User: The target is the Tat pathway signal sequence domain protein from Kingella, possibly just one domain of it: MKRIPILTAALLAATTFAAQAAPAGSESDIDSKKEVAYTCQILQDNKLQNIKLTAMYGIKNNQPIVAQVRINGVITPGMWRDTSFNLLNRFISNDPAERTTVWTTMPADASKLTQVDGGKLSVAEKAGAQQSVIADNCRLDKAATAKLNK

The starting design is an 85-residue minibinder: DKKKKNKVSIEEFLKFVMNLEGEDDIDDAEQFLKRFFEKYGLDKNSPKLKEIMEKAKNGEYESPDEFFEELLEFIKRLNEEEEEQ

In silico complex, binder last:
Amino acid sequence: MKRIPILTAALLAATTFAAQAAPAGSESDIDSKKEVAYTCQILQDNKLQNIKLTAMYGIKNNQPIVAQVRINGVITPGMWRDTSFNLLNRFISNDPAERTTVWTTMPADASKLTQVDGGKLSVAEKAGAQQSVIADNCRLDKAATAKLNK
Amino acid sequence: DKKKKNKVSIEEFLKFVMNLEGEDDIDDAEQFLKRFFEKYGLDKNSPKLKEIMEKAKNGEYESPDEFFEELLEFIKRLNEEEEEQ
Repeated sequence: MKRIPILTAALLAATTFAAQAAPAGSESDIDSKKEVAYTCQILQDNKLQNIKLTAMYGIKNNQPIVAQVRINGVITPGMWRDTSFNLLNRFISNDPAERTTVWTTMPADASKLTQVDGGKLSVAEKAGAQQSVIADNCRLDKAATAKLNK
Repeated sequence: DKKKKNKVSIEEFLKFVMNLEGEDDIDDAEQFLKRFFEKYGLDKNSPKLKEIMEKAKNGEYESPDEFFEELLEFIKRLNEEEEEQ
């Protein structure tokens, strides 16, 4: 079994906020927004380090349908809910021919998003490439989450 | 609503599924799943569990998602049987 190599730091440094593509589930499609703060683990120098991560969800009909994640000052591309998989809340970026970012959490509707642990952020550099885990074992930061949603 | 010590935690199972996301090594997943079910007294003698694991090793599922969905259904049936006693 392989864990995330040191690649994670290089991948995050190369991320730019793409204004060129409009994600599905634009703001006109959502009813509200919620933010959830986590403390996650990232592998750095062969040691697990804690890192803060914020997920920003667009809500429609009490369901999170789009997400972005901010970690280490970098914001992921927009990710859309994968409705073909209902065991977990999985959000996938929309360009499978290029870098694919995936954010996965425990199942929750909008009323539960701020109350559940669990999250994993991963990327594949192109279609068919192996996913590399960037941040893992995310645990809910209740105090920070409460501040974000005031 | 009833708490039984033998019921399999769906939450724990789902967290485990999340931990496997992005992993392609099914042998490691098999070992983790065996440990998970052993915690609940479900050892390798469950014929249905063995069938599901064997299908996964033989590539008979269309995707990892389909495999995990069948495992969840197996867990739900087990939990329902515990409630009916």

Where does it sit on the target?

Expert: The structures and binding effects discussed here all come from computation, not from measurement. The site combines target strands carrying R90, T104 and G118 to K120 with loops carrying the hydrophobic F85, L87, L88, M106 and P107.

On binder helix 1, L14 and M18 lie against this surface, while E11 and K15 touch target M106. In the following loop, binder E21 forms a salt bridge with target R90. From helix 4, D65 meets target F85 and R90, and E69 and L72 rest on target L87.

User: What does G22A/E69Q do?

Expert: Predicted binding is essentially unchanged, so the starting design remains the incumbent, the best so far. Binder loop position 22 only grazes the target as either glycine or alanine. The neutral Q69 has less contact with target L87 than the glutamate has. As the pose shifts, binder D65 loses its salt bridge while binder P64 gains target I6, A9 and A10, so losses and gains may cancel.

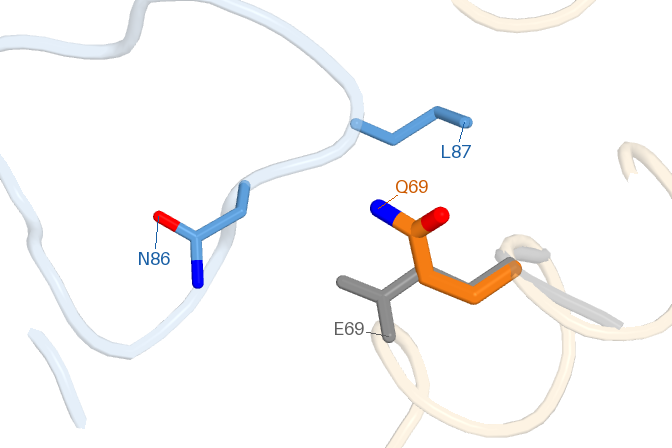
E69Q near target N86 and L87, with the old binder laid onto the new pose, the old side chain gray, the new one orange and target residues blue. Dashes in these pictures mark polar contacts in a single prediction; the text follows the consensus of the predictions, so the two can differ.

User: What about V17L/E23Y/D24T?

Expert: This mutant is inferior by the score. Binder E23 has a salt bridge to target R3, which the uncharged tyrosine replaces with no lasting contact. Binder positions 17 and 24 are marginal before and after, making the lost charge pair a plausible cause, though it is not isolated.

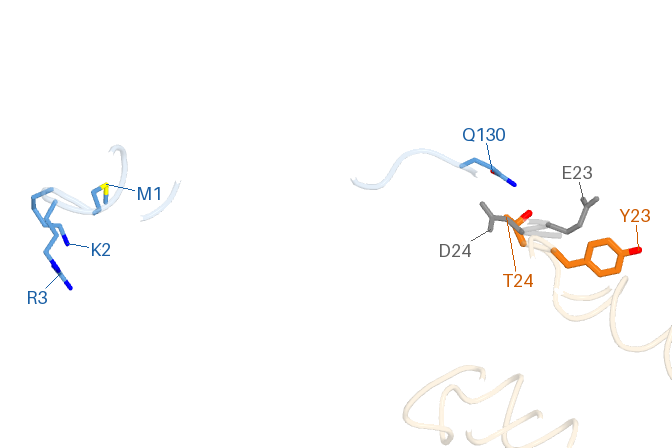
E23Y/D24T with target M1, K2, R3 and Q130.

User: And E11Y/G22P?

Expert: Predicted binding is weaker. Binder Y11 keeps target M106 and adds a hydrogen bond to target D117, while P22 meets target L11. However, the binder moves, losing the E21 salt bridge and the backbone hydrogen bond from N19 to target K120. A rigid proline may suit the loop poorly, or the bulky tyrosine may displace the helix.

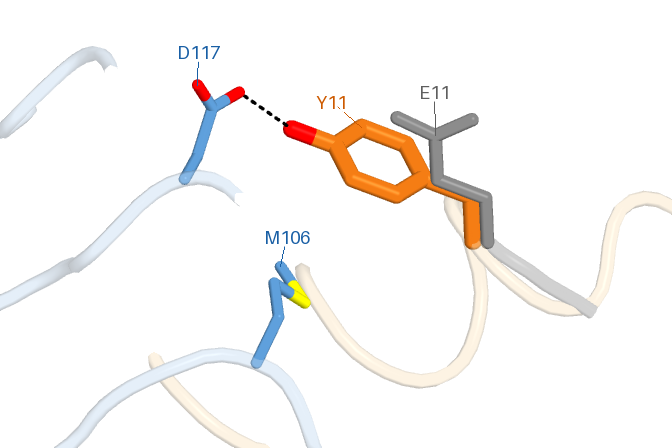
E11Y beside target M106 and D117, with the old binder laid onto the new pose.

User: How does K15R/E21D fare?

Expert: Predicted binding is stronger, and this mutant becomes the incumbent. Binder R15 lies on target M106 as the lysine does, despite the like charge of target R139 nearby. The shorter D21 gives up target T104 but keeps the R90 salt bridge and the backbone hydrogen bond to K120.

In the shifted pose, binder D65 leaves target R90 and the repelling D82 to hydrogen-bond with target N86. That exchange may help, but neither mutation can take the credit alone.

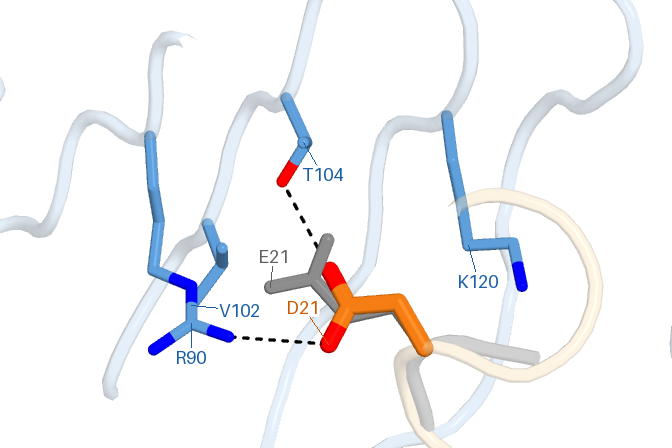
E21D among target R90, V102, T104 and K120.

User: What happens with N19Y/D65G?

Expert: It is inferior to the new incumbent by the score. Binder Y19 lacks the backbone hydrogen bond that N19 makes to target K120. Glycine at 65 gives up the bonds to target N86 and most contact with F85, and it may also loosen helix 4.

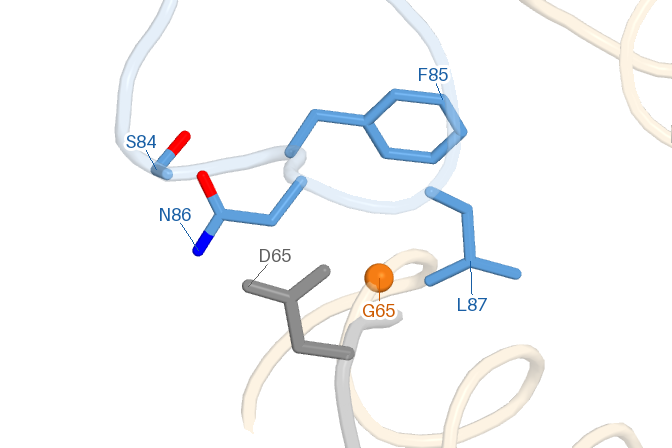
D65G opposite target S84, F85, N86 and L87.

User: And L20E/E23N?

Expert: Weaker binding is predicted. Binder position 20 goes from no stable contact to brushing target K120, and position 23 loses its faint touch on target Q130. The pose shifts, taking binder D65 from target N86 back toward R90 and D82. The mutated residues' own contacts explain little, although replacing leucine with a charge could disturb the binder's fold.

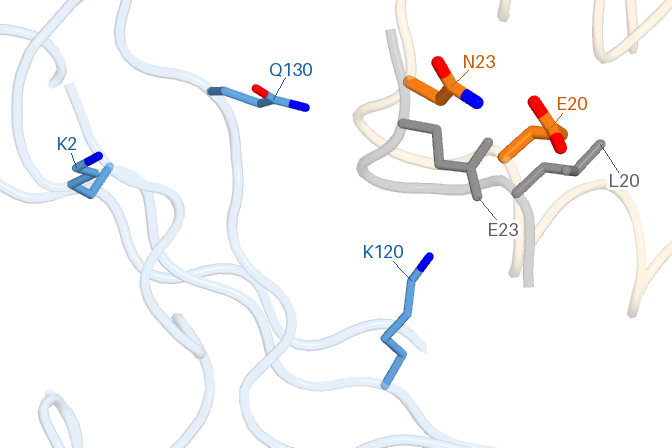
L20E/E23N with target K2, K120 and Q130.

User: What comes of R15M/M18N/D21W?

Expert: Predicted binding is far weaker. The mutant cannot be placed reliably, so only the old contacts offer clues. Asparagine puts a short polar group where binder M18 nestles among target L88, T104 and M106. Tryptophan cannot replace the charge that binder D21 offers target R90, and methionine removes the arginine lying on target M106.

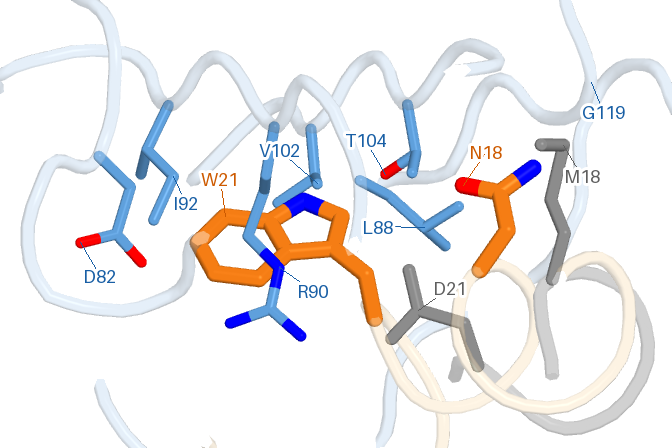
M18N/D21W laid onto the earlier design's pose, near target L88, R90, T104 and G119.

User: How about L14F/M18F/R35S?

Expert: By the score it is far inferior, and its pose is uncertain. In the incumbent, L14 fits against target L87, L88, M106 and P107, with M18 alongside. Two rigid aromatic rings may be too bulky there, despite being hydrophobic. Binder R35, on helix 2, has no regular target partner, so any effect of the serine is probably indirect.

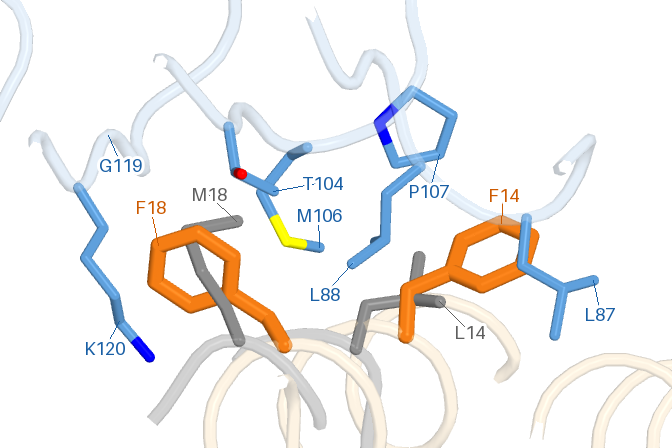
L14F/M18F with target L87, L88, T104, M106 and P107.

User: What does E11S/R15K give?

Expert: Much weaker predicted binding. Binder position 11 only skims target M106 either way, but K15 loses the hold that arginine has on it. Lysine does reach that methionine in the starting design, so context seems to matter. Serine, a poorer helix former than glutamate, may share the blame.

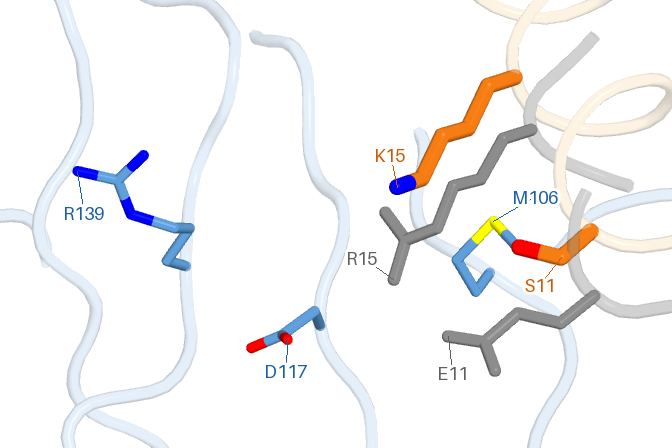
E11S/R15K near target M106, D117 and R139.

User: And K48V/D65E?

Expert: The incumbent stays superior by the score. Binder position 48, on helix 3, is off the interface in both. The longer E65 keeps target F85 but trades N86 for a salt bridge to R90, while binder D21 loses its links to target R90 and K120. The extra reach may favor a pose that serves the loop less well.

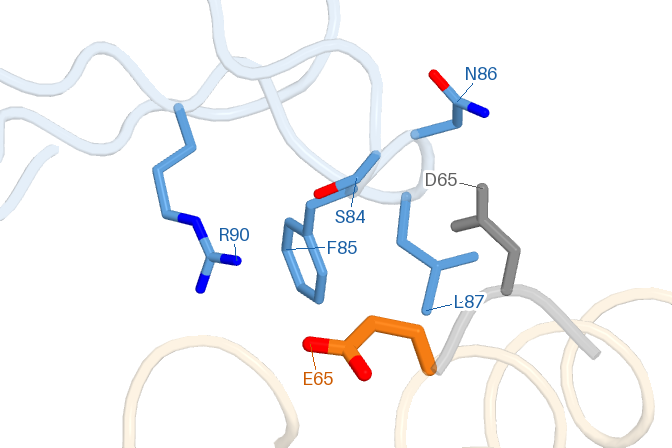
D65E with target F85, N86, L87 and R90.

User: What is the effect of F13Y/F68M?

Expert: Binding is predicted to weaken. On binder helix 4, F68 covers target F85 and L87, whereas methionine hardly reaches L87. Binder Y13 loses a glancing contact with that same leucine. The pose moves, costing hydrogen bonds to target N86 and K120. The broad ring at 68 may suit this hydrophobic loop better than a flexible chain.

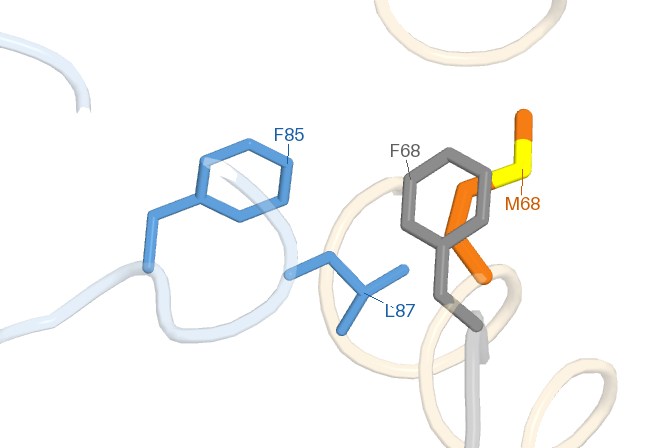
F68M beside target F85 and L87.

User: How does M18L/N19K/E23Q compare?

Expert: It is superior by the score, and all three mutations carry forward. Binder L18 keeps nearly all of methionine's contacts, including target L88, T104 and M106. K19 preserves the hydrogen bond to target K120, which uses the binder's backbone. Q23 bonds to the backbone of target Q131, where E23 merely brushes Q130.

The pose also shifts, bringing binder V17 onto target L88 and taking binder D65 off target N86, so those N86 bonds appear dispensable. A less flexible hydrophobic side chain at 18 and a better attached loop could both contribute.

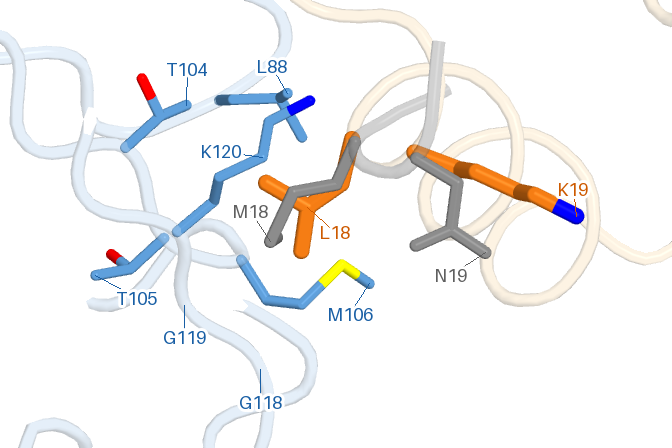
M18L/N19K against target L88, T104, M106 and G118 to K120.

User: What about D24R/L72Y?

Expert: Stronger binding is predicted, making this the incumbent. Binder D24 has a hydrogen bond to target Q130; the longer arginine lies along target A129 and Q130 and bonds to the latter through its own backbone. On helix 4, Y72 rests on target L87 as leucine does, and binder V17 gains target F85. Broader packing may explain the gain, with neither mutation tested alone.

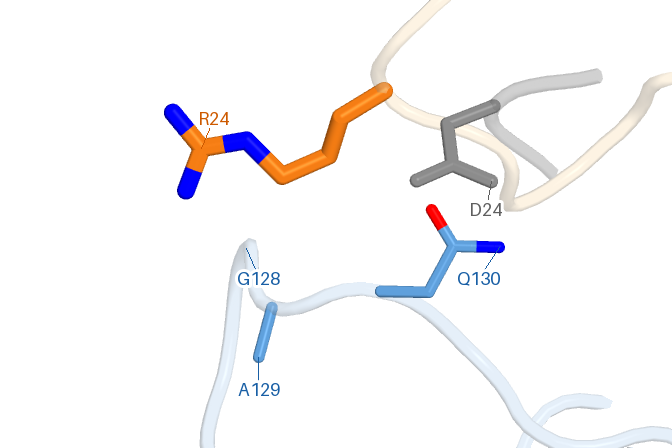
D24R by target G128, A129 and Q130, with the old binder laid onto the new pose.

User: And L14F/L18Q/G22N?

Expert: This one is far inferior by the score. Binder F14 loses target L88. Q18 gains hydrogen bonds to target T104 but loses M106 and G118, and those bonds may not repay the cost of burying an amide. N22 touches target Q131 without glycine's backbone-to-backbone hydrogen bond, and binder D21 lets go of target T104.

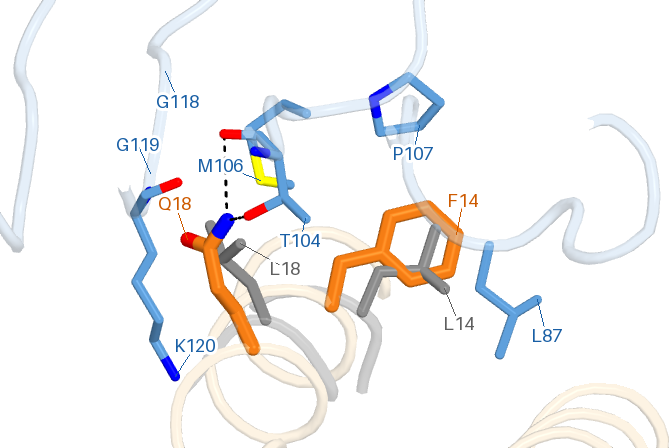
L14F/L18Q among target L87, T104, M106, P107 and K120.

User: What does F13I/D65E do?

Expert: It weakens predicted binding. Binder I13 loses a slight contact with target L87. E65 keeps target F85 and R90 and escapes the like charge of D82, which looks favorable. However, binder V17 slides from target F85 and L88 to L87, and binder D21 loses its hydrogen bond to target T104. These mixed changes give no clear explanation.

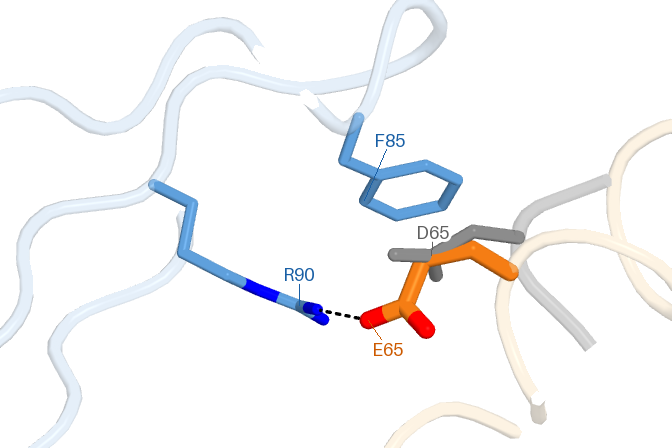
D65E next to target F85 and R90.

User: How does F13Q/L14F/R15I fare?

Expert: Predicted binding is much weaker, and no dependable pose emerges. Binder R15 lies on target M106 and hydrogen-bonds to the backbone of target D117, a bond that isoleucine's side chain cannot make. Binder F14 may crowd the patch that leucine fits, and Q13 may undermine the binder's own packing.

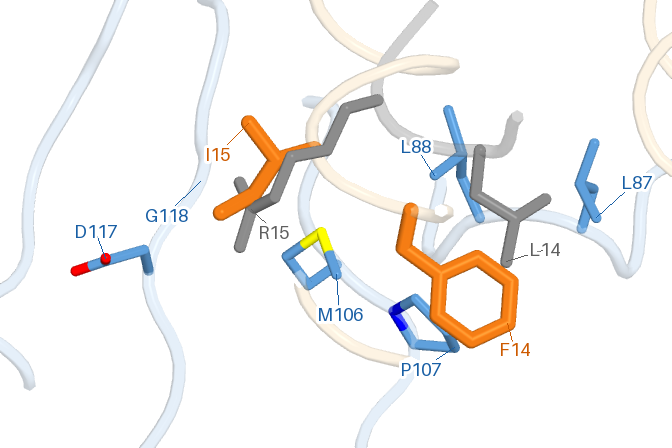
L14F/R15I with target L87, L88, M106, P107 and D117.

User: Which design is best overall?

Expert: The incumbent carrying K15R/M18L/N19K/E21D/E23Q/D24R/L72Y, whose predicted binding is far stronger than the starting design's and whose interface is modelled with confidence. Its sequence is: DKKKKNKVSIEEFLRFVLKLDGQRDIDDAEQFLKRFFEKYGLDKNSPKLKEIMEKAKNGEYESPDEFFEELYEFIKRLNEEEEEQ

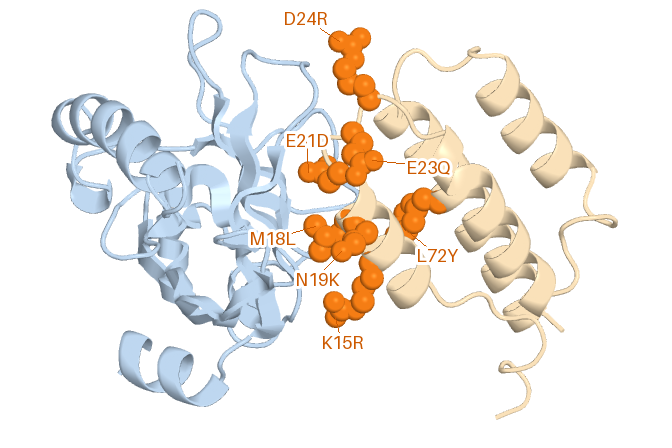
The whole final complex, with the target pale blue, the binder pale orange and side chains that differ from the start as orange spheres.

User: So what does this target want from a binder?

Expert: The predictions favor aliphatic side chains at binder positions 14, 17 and 18, covering the patch around target L88 and M106. Next to them, they favor an arginine at 15 that lies on target M106 and reaches the backbone of D117. The binder's backbone at 18, 19 and 21 holds target K120.

In the binder loop, the favored combination is a short acid at 21 for target R90 and T104, glycine at 22 against target Q131, glutamine at 23, and arginine at 24 along target A129 and Q130. On helix 4, it is D65 near target R90, with F68, E69 and Y72 facing the target loop that carries F85 and L87.

The predictions disfavor phenylalanine at binder 14, aromatic or polar residues at 18, tryptophan at 21, and glycine or glutamate at 65. Each of these appears only alongside other mutations, so the warnings are inferences, firmest at 14 and 18, where large losses recur.